An antibody Fv against a Rhodobacterales cyclic nucleotide-binding domain-containing protein

A loop phenylalanine, flanked by serine and proline, marks a site that also offers the antibody a lysine, several glutamates and nonpolar strand residues. The target is a cyclic nucleotide-binding domain-containing protein from Rhodobacterales, or possibly one domain of it. All structures and outcomes here are computed predictions, and none comes from an experiment.

Target sequence: MAREQEPITVQKGQWIELTNSDVSILTFQVLEGEVEILRSAVQPAGAEKRGWLYGAGEGERAVALDEIAATGGARVWALGMSFPDAIVLVDHA

Starting Fv: VH: EVQLVESGGGLVQPGGSLRLSCAASGFSLSGGSVHWVRQAPGKGLEWVAVIYTNTGSAAYADSVKGRFTISADTSKNTAYLQMNSLRAEDTAVYYCARREYSDGEMKIYWGQGTLVTVSS VL: DIQMTQSPSSLSASVGDRVTITCRASQDIIFFLAWYQQKPGKAPKLLIYSADTLQSGVPSRFSGSGSGTDFTLTISSLQPEDFATYYCQQEFGKTYTFGQGTKVEIK

Folding the sequences together gives this model.
């Protein structure tokens, strides 16, 4: 049985970091709502729109960060796109 | 084919009630949101209500709050708008619209609209 | 509720003209803004979402810009099929308020 991470709540219009350390791969699933997913070393600007769109039930299993973006550091962020708040399950390696 | 079909419109007296249906075919209403948008004759678009089908969370325009209730039954692939205490200003064509992410983009599907007339 | 104010309410233009329609939100909505086109007797058609993202199948003469409170729809060279009413809609709040519309008429 895979270890469940505590779900991350992503408020609409807020960039919330999914990662808590530098990673090379990421596993995530959107449990509720909609998000943009962006690779960035720092918190993106509020109006930044360079992320990939994911809806409920969608996600990535062990995606390499260079598949998200060719550059941008070793952190991954989610922007809430929906109300109520999006919920994202994440697992790091 | 992907289709939304509204039904249940008609003539009703002030203070009356109607229930509109929005039946989806060719795709599932699970996930995303369903909206009702109305347009009075010769007037602009007015957003009425939304439901997020996975959570059942809903919101309403101030003009209808307390009188209208949006709901969804994903087992029937149908959303509903229960309209109570109807007023003359509720006279409009009512559209349902389905908003979702699919294939990496936002998609929106519209029905053809159903006319509601509130008149003595 | 977030108020959306469009300008102008109507305009007259000729084929080939550049047309600009503005929309102002009563509060910061970041980029959560859509533009719709509507022709008489038809459901609205989505042109642009997230302020500047062109919907699939929409001609490239349509573009959107802005963030925060001020947004613009531009038609770079008006075509006969573009005579319609245009609406902005905010998608930020719990409600999804439309602007009052801009009617684009032939001159």
């Amino acid at each position: 049985m895979a270890r469940e991470q505590e779900p991350i709540t992503v408020q609409k219009g807020q960039w919330i970091e999914l990662t808590n350390s530098d990673v090379s791969i990421l596993t995530f699933q959107v449990l509720e709502g909609e998000v943009e997913i962006l690779r960035s070393a720092v918190q993106p600007a509020g109006a930044e729109k360079r992320g990939w769109l994911y809806g409920a039930g969608e996600g990535e299993r062990a995606v390499a960060l260079d598949e998200i973006a060719a550059t941008g550091g070793a952190r991954v962020w989610a922007l809430g796109m929906s109300f109520p708040d999006a919920i994202v399950l994440v697992d790091h390696a | 084919e992907v289709q939304l079909v509204e039904s249940g419109g008609g003539l009703v007296q002030p203070g009356g009630s109607l229930r509109l249906s929005c039946a989806a075919s060719g795709f599932s209403l699970s996930g995303g949101s369903v909206h009702w948008v109305r347009q009075a004759p010769g007037k602009g678009l007015e957003w009425v209500a939304v439901i997020y089908t996975n959570t059942g969370s809903a919101a309403y325009a101030d003009s209808v709050k307390g009188r209208f209730t949006i709901s969804a039954d994903t087992s029937k692939n149908t959303a509903y708008l229960q309209m109570n205490s109807l007023r003359a200003e509720d006279t409009a064509v009512y559209y349902c619209a389905r908003r979702e992410y699919s294939d990496g983009e936002m998609k929106i599907y519209w029905g053809q609209g159903t006319l509601v007339t509130v008149s003595s | 509720d977030i108020q959306m104010t469009q300008s102008p309410s109507s305009l007259s233009a000729s084929v080939g003209d550049r047309v600009t329609i503005t929309c102002r939100a009563s509060q910061d909505i970041i980029f959560f803004l859509a533009w719709y086109q509507q022709k008489p007797g038809k459901a609205p058609k989505l042109l642009i979402y997230s302020a500047d993202t062109l919907q699939s199948g929409v001609p490239s003469r349509f573009s959107g810009s802005g963030s925060g409170t001020d947004f613009t729809l531009t038609i770079s060279s008006l075509q006969p099929e573009d005579f319609a009413t245009y609406y902005c809609q905010q998608e930020f709040g719990k409600t999804y308020t439309f602007g009052q519309g801009t009617k684009v008429e032939i001159k």

Residues are numbered sequentially along each chain, without an antibody numbering scheme. Each design is compared with the working design, the best so far, which is initially the starting Fv.

1. Threonine in place of light Phe92, in CDR-L3, is predicted to destabilize the complex greatly. The backbone of Phe92 hydrogen-bonds to target Lys12. The threonine design cannot be placed reliably on the target, so its contacts are unknown.

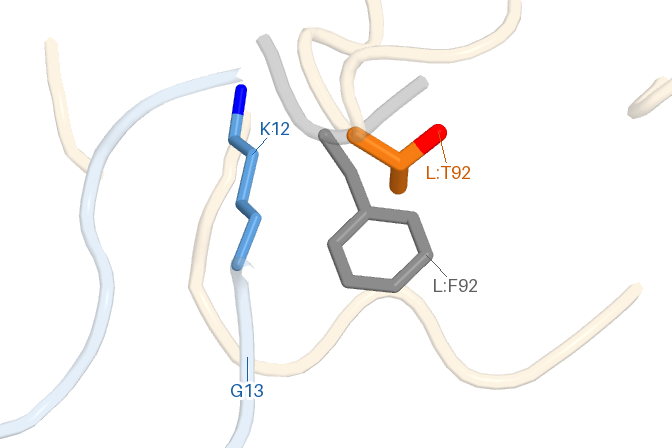
Threonine (orange) in place of light Phe92 (gray), with target Lys12 and Gly13 (blue). These views use one predicted model apiece and draw its polar contacts as dashes; the description keeps to bonds found in a majority of the models.

2. Lysine in place of heavy Arg99, in CDR-H3, leaves predicted stability about the same. Arginine forms a salt bridge with target Glu34, whereas lysine finds no lasting partner, and heavy Tyr52 loses its hydrogen bond to the target Phe83 backbone. Neither interaction appears essential, but Arg99 stays.

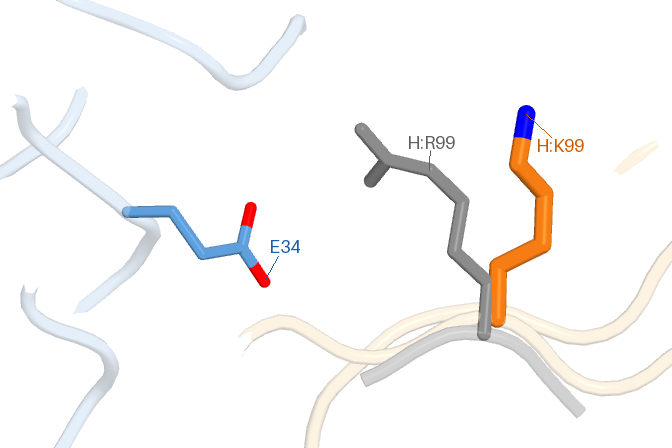
Lysine in place of heavy Arg99, with target Glu34.

3. Valine in place of light Phe92 is predicted to destabilize the complex severely. Again no reliable binding arrangement emerges. Both small, branched replacements fare badly, so the ring may help position the backbone that bonds to target Lys12.

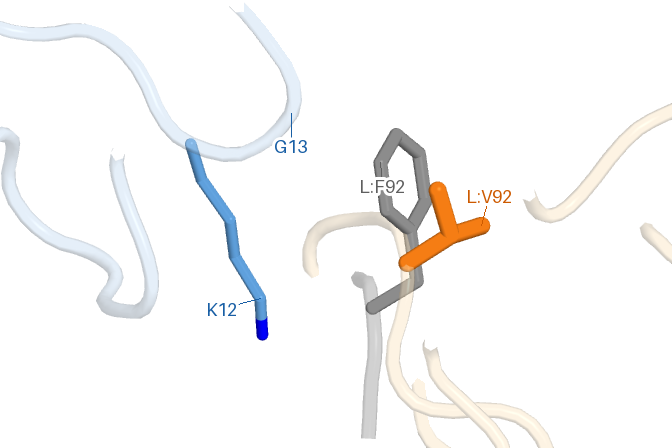
Valine in place of light Phe92, with target Lys12 and Gly13.

4. Phenylalanine in place of heavy Tyr101, in CDR-H3, is predicted to stabilize the complex and enters the working design. The ring still lies against target Glu34 and Leu53 and adds Tyr54 and Met81, perhaps because it fits this largely nonpolar patch better without a hydroxyl. CDR-H2 contacts also shift: heavy Val50 meets target Phe83, heavy Asn54 hydrogen-bonds to target Glu32, and heavy Tyr52 gains target Ser82 but loses its bond to the Phe83 backbone.

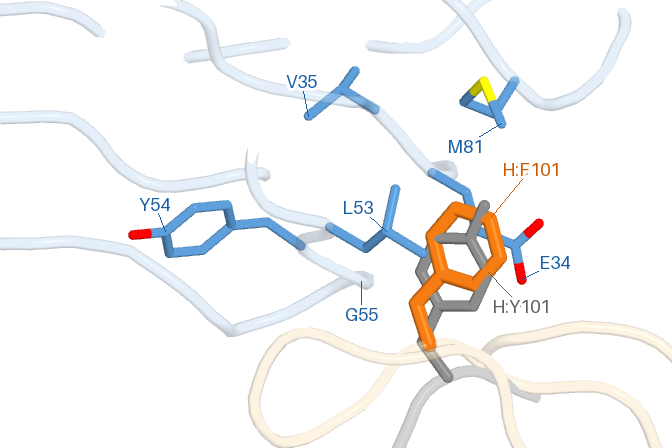
Phenylalanine in place of heavy Tyr101, with target Glu34, Leu53, Tyr54 and Met81.

5. With arginine in place of heavy Glu100, in CDR-H3, predicted stability is essentially unchanged. Glutamate only grazes target Glu34, and arginine grazes Glu34 and Ala56, probably too loosely for the charge reversal to matter. The heavy Phe101 backbone gains a hydrogen bond to target Glu34, without evident benefit. Glu100 stays.

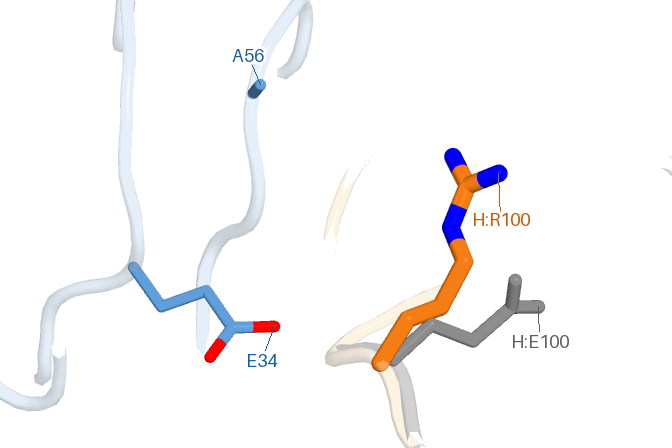
Arginine in place of heavy Glu100, with target Glu34 and Ala56.

6. Leucine in place of heavy Glu105, in CDR-H3, is predicted neither to stabilize nor to destabilize the complex, and is not kept. Both side chains merely brush target Leu53, and heavy Asn54 loses its hydrogen bond to target Glu32.

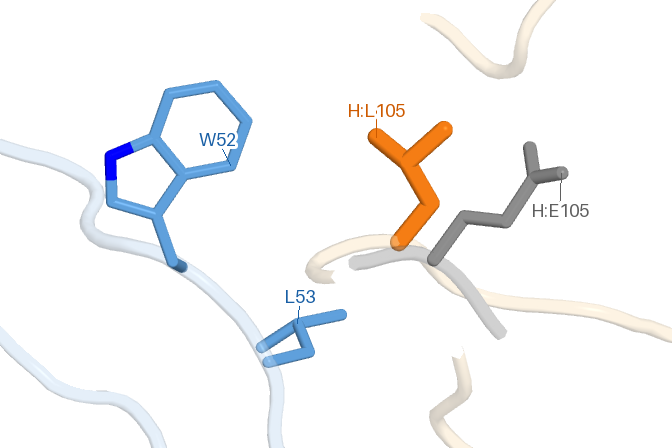
Leucine in place of heavy Glu105, with target Trp52 and Leu53.

7. Methionine in place of light Ile30, in CDR-L1, is predicted to stabilize the complex and is carried forward. Isoleucine rests against target Gly46, while methionine rests against target Gly13. A longer, unbranched side chain may settle more easily onto the backbone that this glycine leaves exposed.

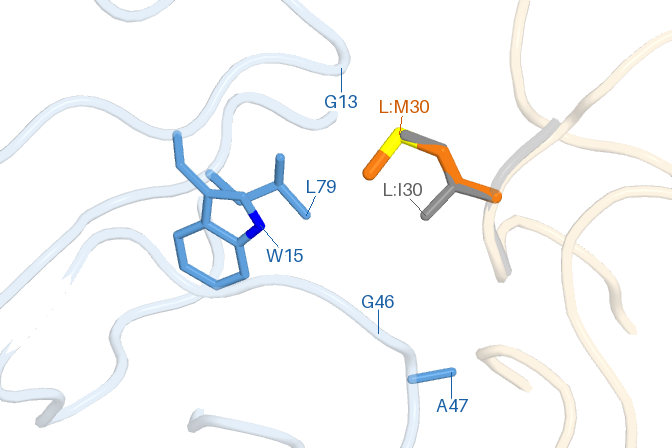
Methionine in place of light Ile30, with target Gly13, Trp15, Gly46 and Leu79.

8. Tyrosine in place of heavy Gly32, in CDR-H1, is predicted to destabilize the complex strongly. Glycine lies at the margin of target Glu34, and tyrosine makes no consistent contact. Heavy Val50, Tyr52 and Thr55 lose their packing against target Phe83, Ser82 and Glu32, respectively. Although other contacts form, the added bulk seems to displace CDR-H2.

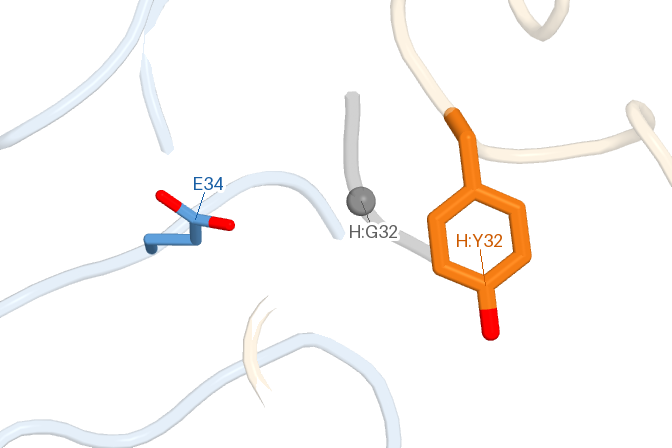
Tyrosine in place of heavy Gly32, with target Glu34.

9. Methionine in place of heavy Glu105 is predicted to stabilize the complex, giving a new working design. Like glutamate, it only skims target Leu53, and light Phe31 loses contact with target Ala47. These contacts do not explain the gain, and neither does charge removal alone, since leucine makes no difference.

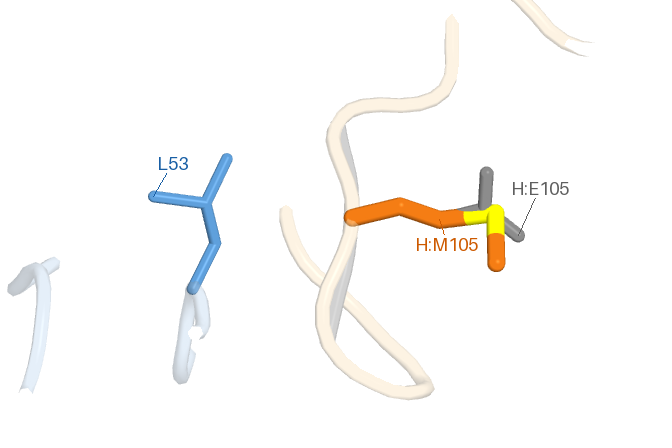
Methionine in place of heavy Glu105, with target Leu53.

10. Aspartate in place of light Tyr96, in CDR-L3, is predicted to destabilize the complex. Tyrosine hydrogen-bonds to target Lys12, whereas aspartate, despite its complementary charge, holds no contact and is probably too short. Heavy Val50 and Ser57 also part from target Phe83.

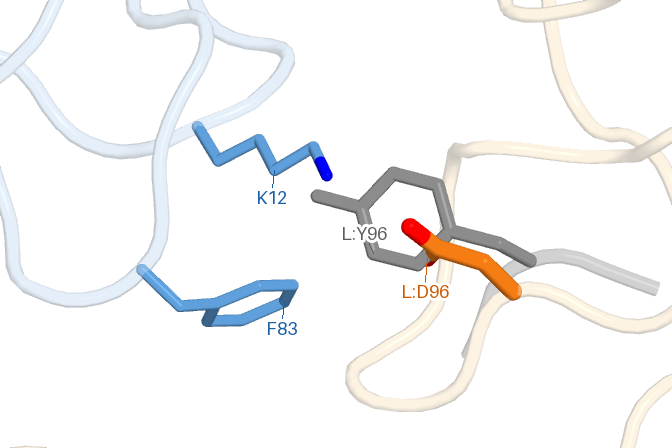
Aspartate in place of light Tyr96, with target Lys12 and Phe83.

11. With phenylalanine in place of heavy Tyr52, in CDR-H2, the predicted complex is destabilized. Both rings lie against target Ser82 and Phe83. The hydroxyl therefore seems useful, although the contacts do not show why.

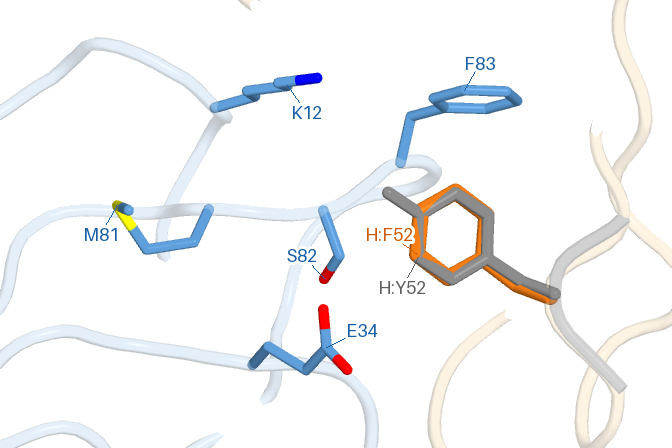
Phenylalanine in place of heavy Tyr52, with target Met81, Ser82 and Phe83.

12. Threonine in place of heavy Tyr52 is also predicted to destabilize the complex. It exchanges ring packing against target Ser82 and Phe83 for a hydrogen bond to the Phe83 backbone. Among other shifts, heavy Thr55 leaves target Glu32 and Pro84, and heavy Phe101 leaves target Met81. Taken with design 11, this suggests that the position needs both ring and hydroxyl.

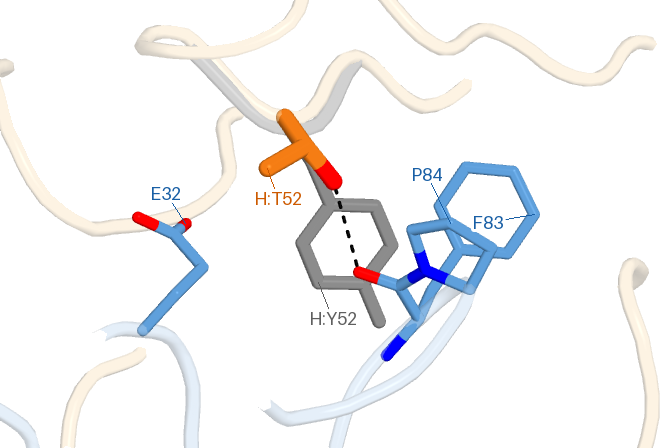
Threonine in place of heavy Tyr52, with the old binder overlaid on the new pose, beside target Glu32, Phe83 and Pro84.

13. Leucine in place of light Phe31, in CDR-L1, has little effect on predicted stability and is not adopted. Phenylalanine touches target Glu36, Arg50 and Leu79, while leucine keeps Arg50 and picks up target Gly46. An aromatic ring appears dispensable in this partly charged patch.

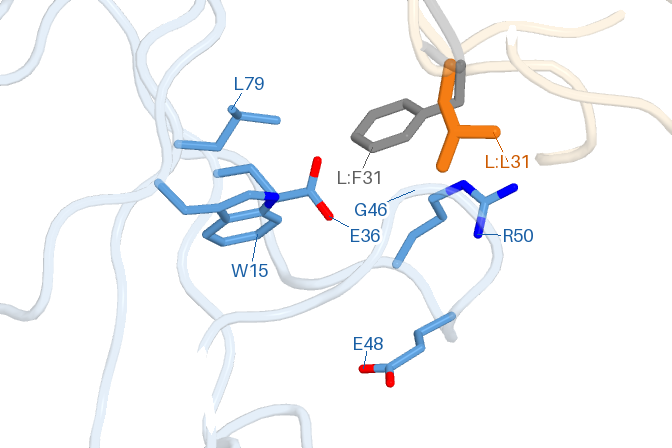
Leucine in place of light Phe31, with target Glu36, Gly46, Arg50 and Leu79.

14. Arginine in place of light Thr53, in CDR-L2, is predicted to destabilize the complex. Threonine scarcely reaches target Arg50. Arginine forms a salt bridge with target Glu36 and a hydrogen bond to the target Gly51 backbone, but also presses its positive charge against Arg50. Heavy Val50, Tyr52 and Thr55 lose packing as well, so repulsion or the disturbed CDR-H2 may outweigh the new bonds.

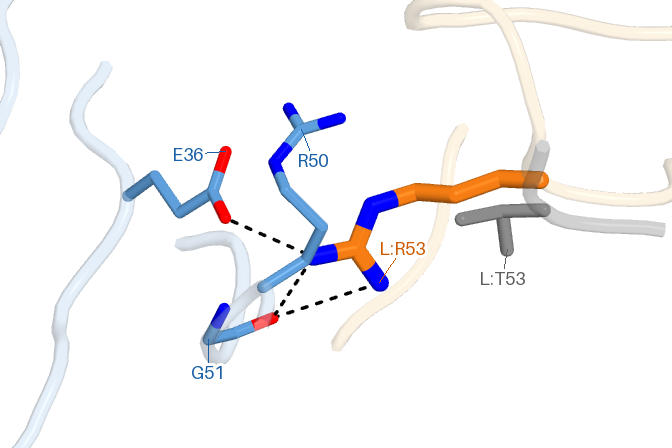
Arginine in place of light Thr53, with target Glu36, Arg50 and Gly51.

15. Histidine in place of light Phe31 is predicted to stabilize the complex and joins the working design. It gives up packing against target Leu79 but stays against target Arg50 and hydrogen-bonds to both Glu36 and Arg50. Light Asp52 now meets Arg50 too. Imidazole can both donate and accept hydrogen bonds, which plausibly suits this charged pair better than phenylalanine or leucine does.

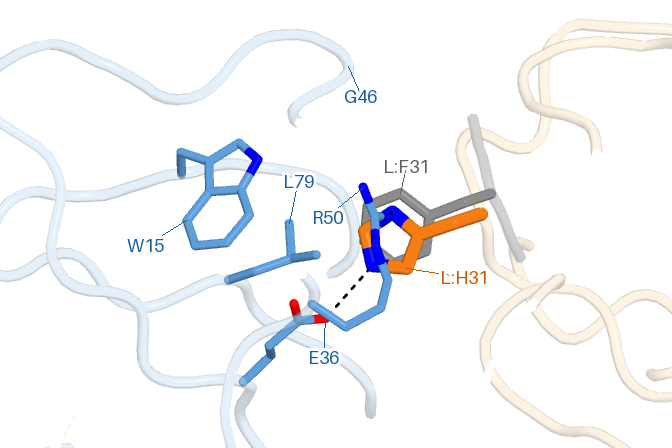
Histidine in place of light Phe31, with target Glu36, Arg50 and Leu79.

16. Arginine in place of light Tyr96 destabilizes the modelled complex. The hydrogen bond to target Lys12 gives way to a close, probably repulsive, approach of positive charges. Because aspartate also fares worse, losing tyrosine's bond may be the shared cause.

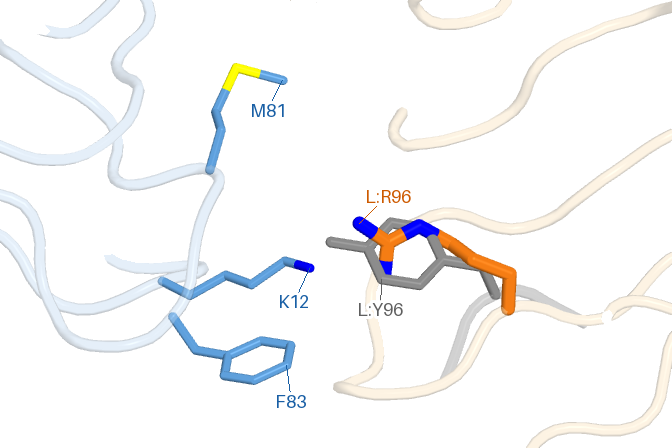
Arginine in place of light Tyr96, with target Lys12, Met81 and Phe83.

17. Tyrosine in place of light Met30 is predicted to destabilize the complex. Methionine by now lies against target Gly13 and Leu79, and tyrosine maintains neither contact. The rigid ring may be unable to fit where a flexible chain can.

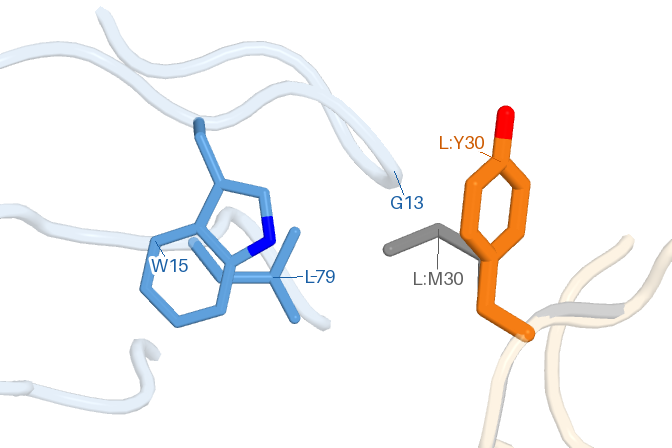
Tyrosine in place of light Met30, with target Gly13, Trp15 and Leu79.

Design 15 is the best overall. It carries heavy Phe101 and Met105 with light Met30 and His31, which together are predicted to stabilize the complex greatly relative to the start, and its interface is modelled with confidence.

Final Fv: VH: EVQLVESGGGLVQPGGSLRLSCAASGFSLSGGSVHWVRQAPGKGLEWVAVIYTNTGSAAYADSVKGRFTISADTSKNTAYLQMNSLRAEDTAVYYCARREFSDGMMKIYWGQGTLVTVSS VL: DIQMTQSPSSLSASVGDRVTITCRASQDIMHFLAWYQQKPGKAPKLLIYSADTLQSGVPSRFSGSGSGTDFTLTISSLQPEDFATYYCQQEFGKTYTFGQGTKVEIK

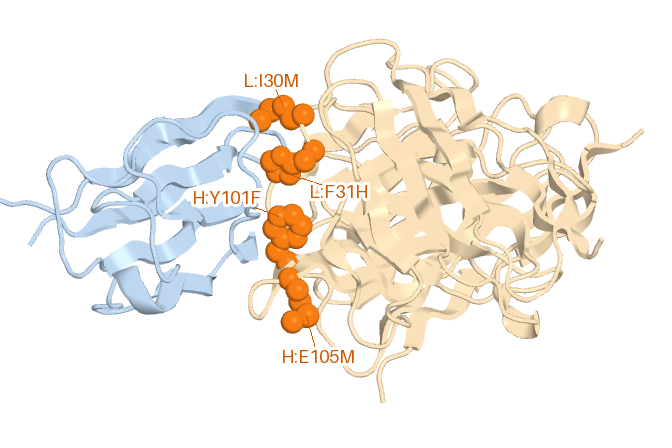
The final complex, with the target pale blue, the binder pale orange and side chains that differ from the start as orange spheres.

On the heavy chain, the predictions favor phenylalanine at 101 against target Leu53, Tyr54 and Met81, and tyrosine at 52, which with its CDR-H2 neighbors holds the target loop around Phe83. Methionine is preferred at 105 for reasons that remain unclear. Heavy Arg99 pairs with target Glu34, although lysine serves about as well.

On the light chain, they favor a flexible nonpolar side chain at 30 beside target Gly13 and Leu79, and a hydrogen-bonding histidine at 31 facing target Glu36 and Arg50. Phe92 and Tyr96 are best retained, with the CDR-L3 backbone and the tyrosine engaging target Lys12.

The predictions disfavor bulky rings at heavy 32 and light 30, small branched residues at light 92, either charge at light 96, and arginine at light 53 beside target Arg50.